The starting design is a nanobody that sits on Aspergillus terreus profilin through all three CDR loops, chiefly CDR2 and CDR3, spanning a helix and the neighbouring strands.

Target: MGAHSAVWQAAIASHDLSGVEASSAGFTLSPQELSGIAAVYQDPTSGFTNGLTIGGEKFVAIKADDRSIYGKKGKEGIVVVKAKSCVMIAHHGESVQTTNAATVVENLVDYINKYS

Starting nanobody: QVQLQESGGGLVQAGGSLRLSCAASGRTDSVNAMGWFRQAPGKEREFVATIILEVGIAYYTDSVKGRFTISRDNAKNTVYLQMNSLKPDDTAVYYCAATEGFYRPYSKQELYAYWGQGTQVTVSS

In silico complex, binder last:
């Protein structure tokens, strides 16, 4: 399972987190969830203290800086990376380590920045 | 070089469904996204849907949202277009397309370096 796909679901949101540009099937992010991501970029302490809700599930931040937010819910995790022109949000399943999902998303964001 | 082969086109009554397949061969590990365009008689080729292969993020033209679903099977180097609730206006030749780049939006046909030969979809009323 993990060897075949690093992420279960993913989306691209606008850089200001005002909306979702595109997503994988079945992955829905509410305006409140996008605002929660924006709040963590504004103040990373809130991610460590209050966590993030993504796709209706709550994750505890384990990394949060001006570019990247990694969060955990048991063996599941989320990876959020801010590109120059957008934000990529990914959710990985139990058979994938967060570091592997983060490598995929970080590389895709670098690729987005190269082509933007 | 990447070769694309469509299949699954045909004749179907309005309200029906079809599933198109596009198999990629050659240097497929360089391909970032694959998708579908269509061309009705007397019209310009228009964007339908594209999927970013590594993460499954999909883009759709507005007229097919909720009716068409693009998906991929990376192990088979294949993308699919599930077309439900078909309308006569969906009648067209459907072309598979692939790109090595990361573009936003994916809707412009000049961004795609590789193209299939097309498969006919005809929706009768």

Numbering is sequential along each chain, with no antibody scheme. In CDR2, Ile57 lies across the target's strands, and Ala58 forms a backbone-to-backbone hydrogen bond with target Ser23. In CDR3, Phe102 and Tyr103 rest against the helix, while Arg104 reaches target Glu21. All structures and effects described here come from computation, not experiment.

The first design, R104Y, replaces an arginine that forms a salt bridge with target Glu21, hydrogen-bonds to Ser85 and leans on Cys86. Predicted affinity decreases sharply, and no reliable binding mode emerges. Tyrosine lacks the charge, and its long, rigid side chain may place the hydroxyl poorly for these partners.

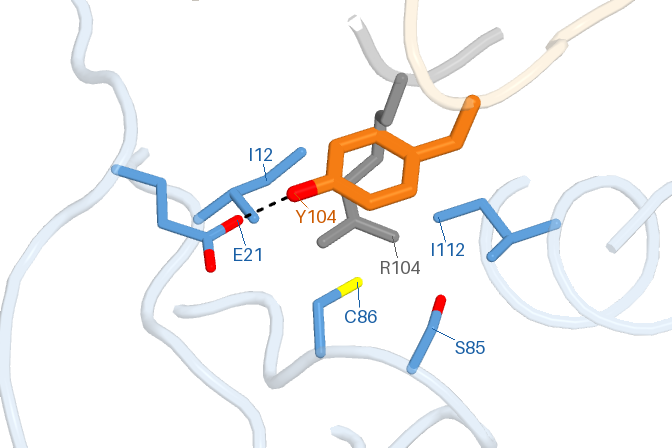
R104Y near target Glu21, Ser85 and Cys86, with the old side chain gray, the new one orange and target residues blue. Each close-up shows one of several predicted models, with close polar atoms joined by dashes; a bond that most other predictions lack is treated as absent in the text.

In D29F/E54L/P105R, only Glu54 starts with a steady contact, against target Val104. The design comes out ahead in the prediction and becomes the running best. Phe29 stays clear of the target, Leu54 grazes its Trp8 and Val104, and Arg105 forms a salt bridge with its Glu21, which loses a hydrogen bond from binder Tyr59. The new charge pair is a plausible contributor, but the substitutions cannot be separated here.

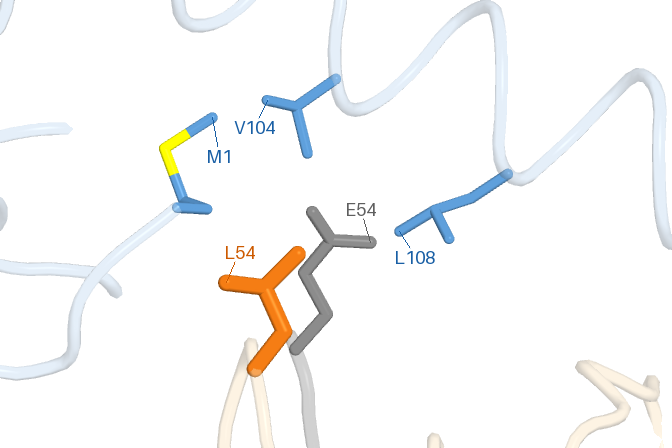
E54L beside target Met1, Val104 and Leu108.

G56I/I57L/G101D changes two glycines, one brushing target Ser23 to Ala25 and the other Tyr111, along with the isoleucine covering target Ala10, Ala11, Ile12, Ala22 and Ser23. It is expected to reduce affinity greatly, and the model cannot place it with confidence. Side chains at the glycines could crowd the interface, though any of the three might be responsible.

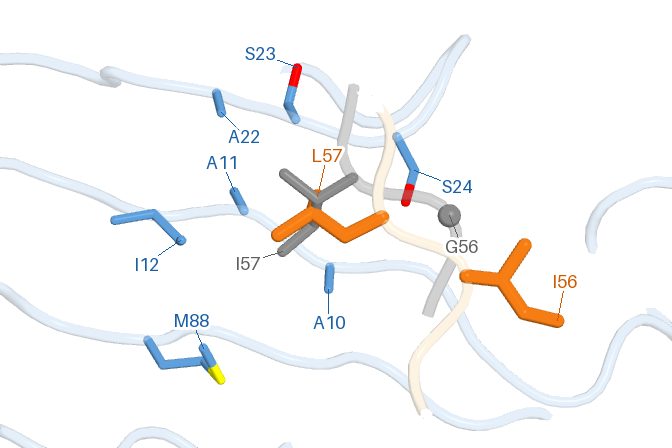
I57L and G56I near target Ala10 to Ile12 and Ala22 to Ser24.

E100T/R104F/R105I alters Glu100, in light contact with target Tyr111, and both arginines paired with target Glu21. It comes out far behind in the prediction, with no dependable pose. Leaving that carboxylate beside hydrophobic side chains is a likely cost.

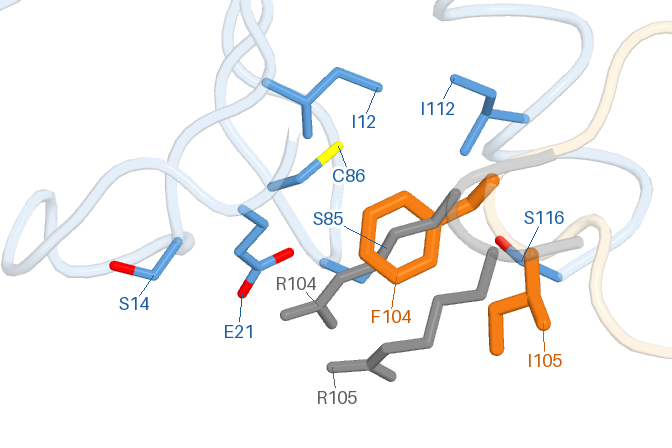
R104F and R105I near target Glu21, Ser85 and Cys86.

F102N replaces the ring lying against target Met88, Leu108, Tyr111 and Ile112. Predicted affinity decreases. Asn102 instead meets target Tyr115 and hydrogen-bonds to its backbone, and the binder's Arg105 loses its salt bridge. A small amide probably cannot make up for uncovering this hydrophobic patch.

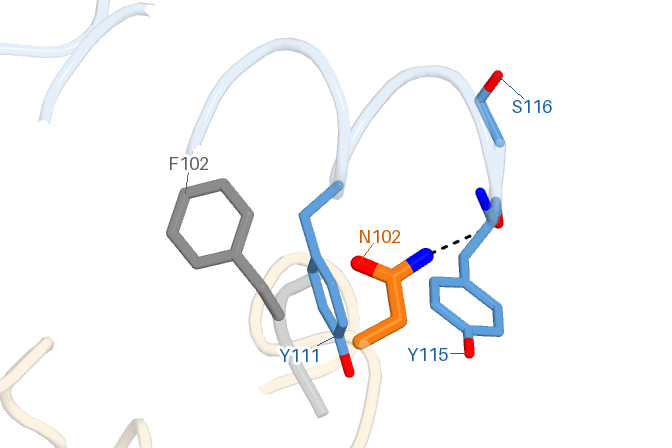
F102N near target Tyr111, Tyr115 and Ser116, with the old binder laid onto the new pose.

L54W/V55L/G101V enlarges Leu54, which skims target Trp8 and Val104, Val55, which rests on target Ala10 and Met88, and Gly101 beside target Tyr111. A large loss of affinity is predicted, and the binding mode becomes uncertain. The combined bulk may be too much, but no single substitution can be blamed.

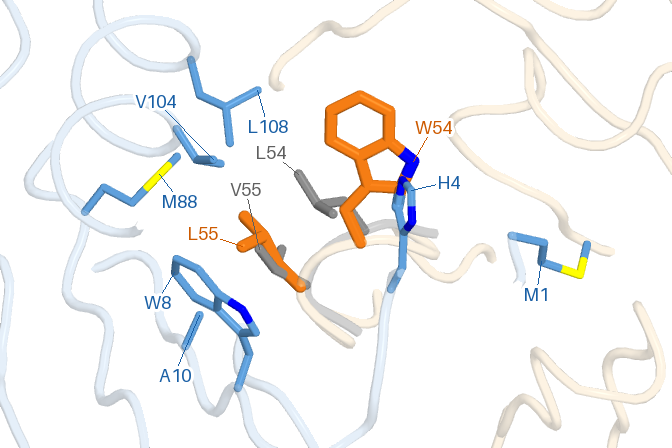
V55L and L54W near target Trp8, Ala10, Met88 and Val104.

I57T changes only the isoleucine spanning the target's strands from Ala10 to Ile12 and across to Ala22 and Ser23. The design falls far behind in the prediction and finds no convincing pose. Threonine keeps the β-branch but is shorter and polar, which presumably suits this largely apolar surface poorly.

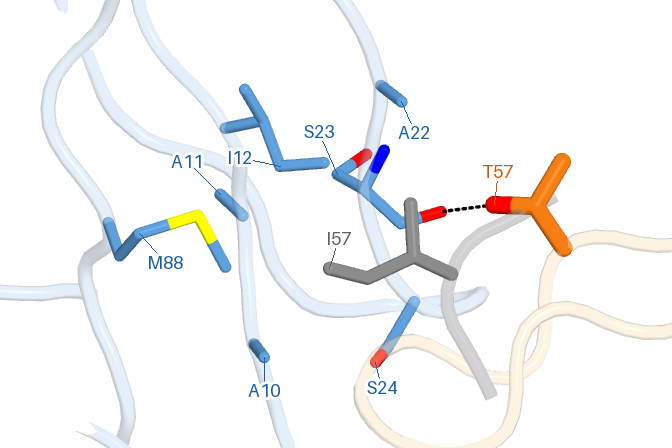
I57T over target Ala10, Ala11, Ile12, Ala22 and Ser23.

I57L puts an isomer on the same strand surface. This is expected to reduce affinity substantially. Leu57 keeps most contacts but loses target Ala10, while the backbone at binder positions 55 and 56 now hydrogen-bonds to target Ser24. The site seems to need isoleucine's shape as well as its hydrophobicity, and this substitution alone could account for the G56I/I57L/G101D result.

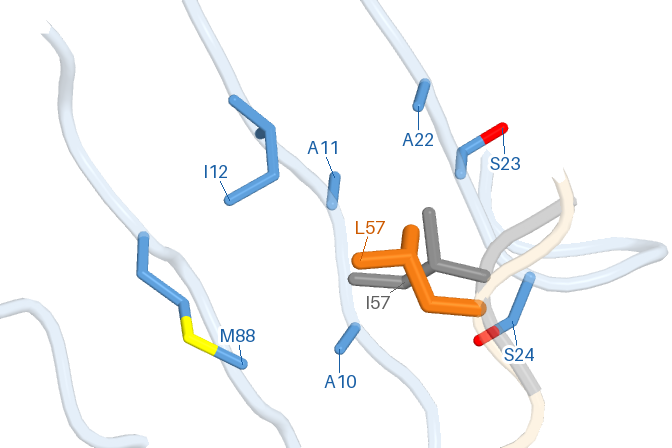
I57L over target Ala10, Ala11, Ile12, Ala22 and Ser23.

L54Y/I57L/A58P combines that substitution with changes at the lightly engaged Leu54 and at Ala58, the backbone partner of target Ser23. Predicted affinity drops steeply. Tyr54 only brushes target His4 and Ser5, Leu57 misses target Ala11, and the backbone hydrogen bond disappears. Proline has no amide hydrogen to donate and probably disturbs the pairing, although I57L is costly by itself.

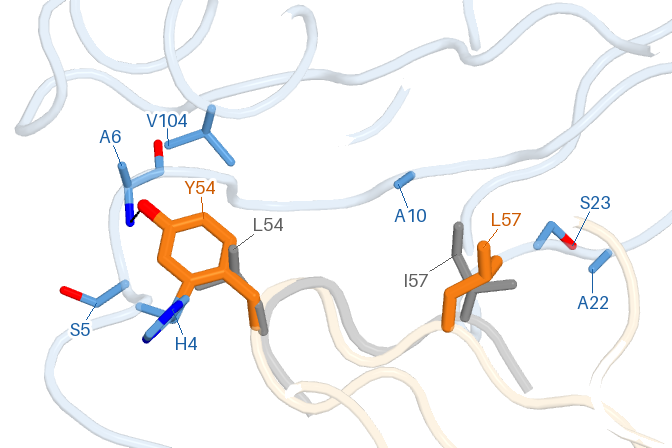
I57L and L54Y near target His4, Ser5, Ala10, Ala22 and Ser23.

L54S shrinks the leucine at the margin of target Trp8 and Val104. The design comes out behind in the prediction. Ser54 makes glancing contact with those residues and target Leu108, so little changes visibly; leucine may simply cover this apolar edge better.

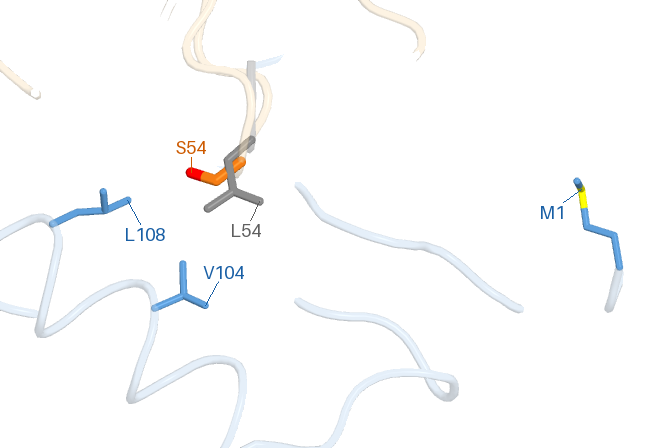
L54S beside target Met1, Val104 and Leu108.

G56Q/E100W/F102M involves Gly56 near target Ser24, Glu100 near target Tyr111, and Phe102 on the hydrophobic patch. Affinity is expected to fall considerably. Gln56 gains a backbone hydrogen bond to target Ser24, Trp100 grazes Tyr115, and Met102 keeps the helix contacts but loses Met88. These contacts do not explain so large a drop.

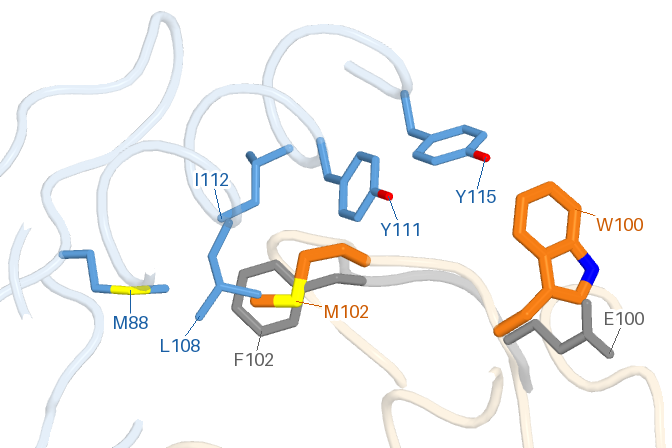
F102M and E100W near target Met88, Leu108, Tyr111, Ile112 and Tyr115.

L54W/Y59I/F102H changes the peripheral Leu54, Tyr59 against target Ala22, and Phe102 on the helix. The prediction puts it far behind the running best, and the pose shifts. Trp54 settles against target Trp8, Val104 and Leu108, but Ile59 hardly reaches Ala22, His102 loses Met88 and Ile112, and Ile57 loses Ala11 and Ile12. The gains at the edge apparently do not repay the losses at the centre.

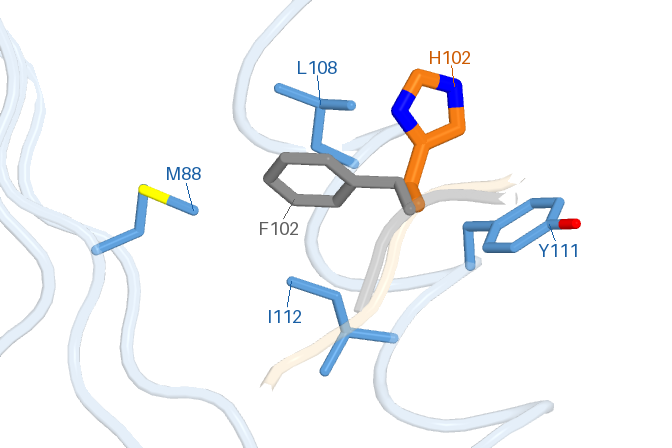
F102H beside target Met88, Leu108, Tyr111 and Ile112.

G101A adds a methyl group where the loop passes lightly over target Tyr111. Predicted affinity decreases. Ala101 has no steady target contact, so the methyl seems to offer nothing and may restrict a backbone shape that glycine allows.

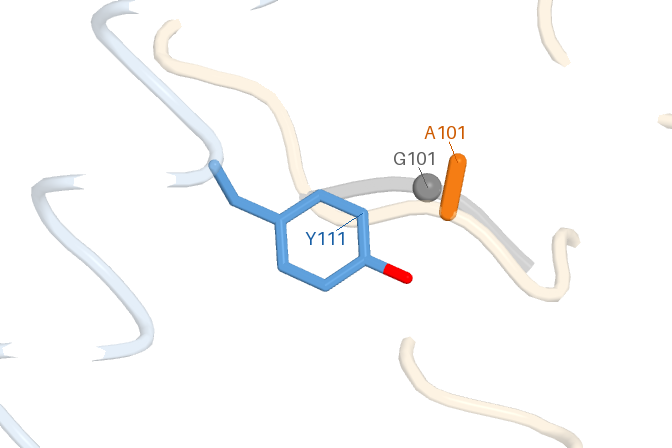
G101A beside target Tyr111.

F102I puts a branched aliphatic side chain in place of the ring on target Met88, Leu108, Tyr111 and Ile112. It is expected to enhance affinity and is carried forward as the running best. Ile102 retains the helix contacts without Met88, while binder Leu54 closes on target Val104 and binder Val55 trades Met88 for Val7 and Leu108. The patch appears to want hydrophobicity without needing a ring, and the smaller residue may let CDR2 seat better.

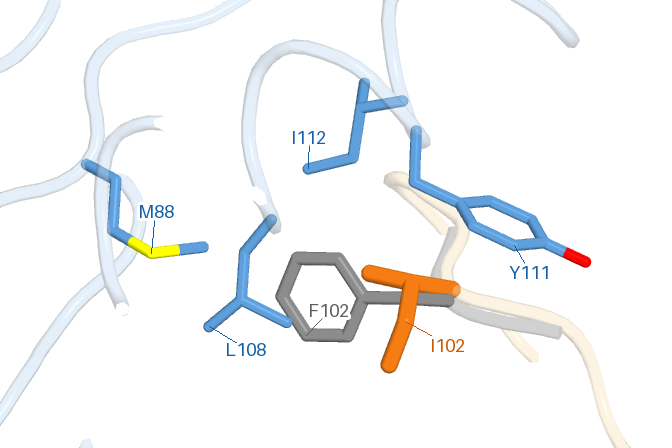
F102I beside target Met88, Leu108, Tyr111 and Ile112.

R104M replaces the arginine engaging target Glu21, Ser85 and Cys86 with a flexible, uncharged chain. Predicted affinity decreases greatly. Met104 lies against target Ile12, Glu21 and Cys86 but forms neither the salt bridge nor the hydrogen bond, suggesting that filling the space is not enough.

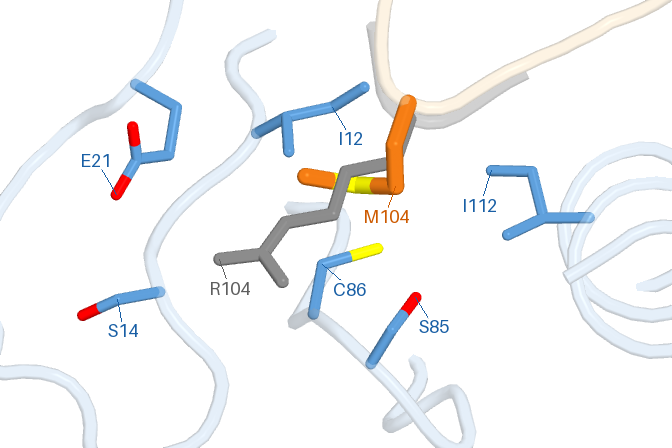
R104M near target Ile12, Glu21, Ser85 and Cys86.

L54P changes the leucine now resting on target Val104. The design comes out well behind in the prediction, by a large margin. Pro54 contacts target Ala3 and Leu108 instead, and in CDR3 both Glu100's backbone hydrogen bond to target Tyr111 and Arg105's salt bridge are lost. Proline may reshape CDR2 enough to unsettle the other loop.

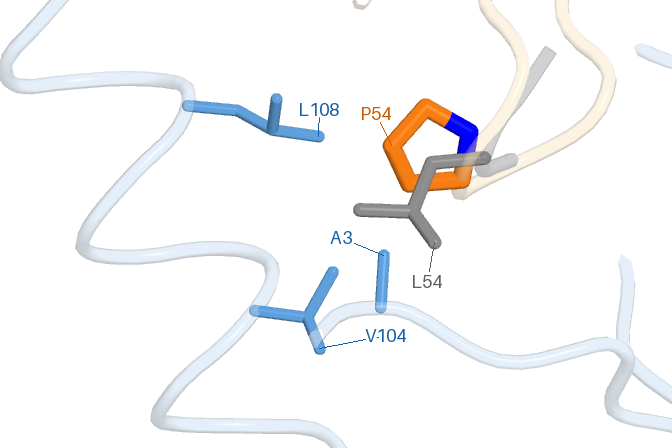
L54P near target Ala3, Val104 and Leu108.

R104H puts an imidazole in place of the arginine bonded to target Glu21 and the Ser85 backbone. Predicted affinity increases, and this becomes the running best. His104 hydrogen-bonds to target Glu21 and Ser85 and stays against Cys86. Given the tyrosine and methionine results, well-placed hydrogen bonds seem to be the requirement, with charge perhaps dispensable because binder Arg105 supplies a salt bridge.

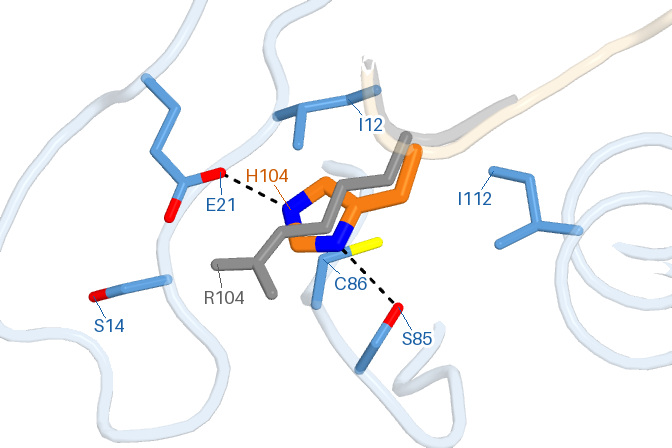
R104H near target Glu21, Ser85 and Cys86.

Y59D replaces the ring lying on target Ala22. It is expected to reduce affinity severely, and no trustworthy pose is found. Aspartate probably both removes that packing and brings a negative charge close to target Glu21.

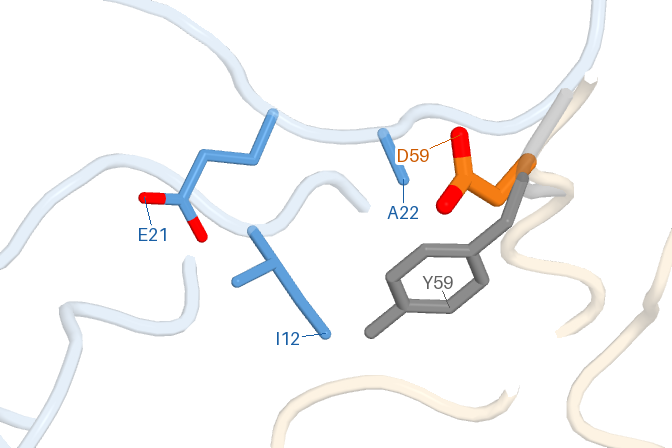
Y59D near target Ile12, Glu21 and Ala22.

The best design overall carries D29F/E54L/F102I/R104H/P105R. It comes out far ahead of the start in the prediction, with a confidently modelled interface.

Final nanobody: QVQLQESGGGLVQAGGSLRLSCAASGRTFSVNAMGWFRQAPGKEREFVATIILLVGIAYYTDSVKGRFTISRDNAKNTVYLQMNSLKPDDTAVYYCAATEGIYHRYSKQELYAYWGQGTQVTVSS

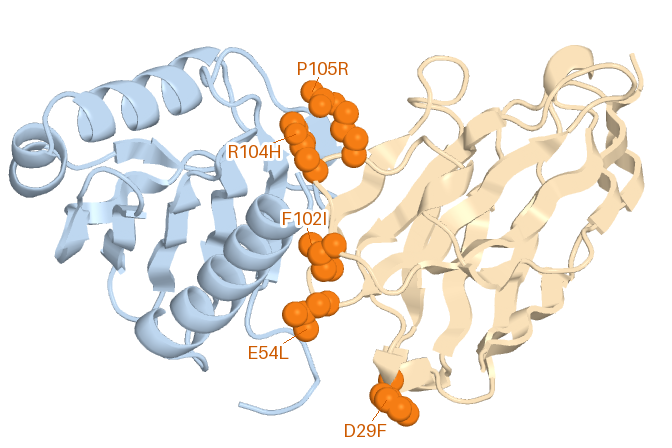
The final complex, with the target pale blue, the binder pale orange and side chains that differ from the start as orange spheres.

For this target, the predictions favor a binder with two hydrophobic anchors: Ile57 on the strands, where even leucine is a poor substitute, and Ile102 on the helix at target Leu108, Tyr111 and Ile112. Around them, they favor leucine at binder position 54 against target Val104, an intact backbone pairing between binder Ala58 and target Ser23, tyrosine at binder position 59 and glycine at 101. Target Glu21 and Ser85 are best served by a hydrogen-bonding residue at binder position 104, histidine ahead of arginine, with Arg105 alongside for the salt bridge. The predictions argue against small polar residues at either anchor, proline in this stretch of CDR2, tyrosine or methionine at binder position 104, and negative charge near target Glu21.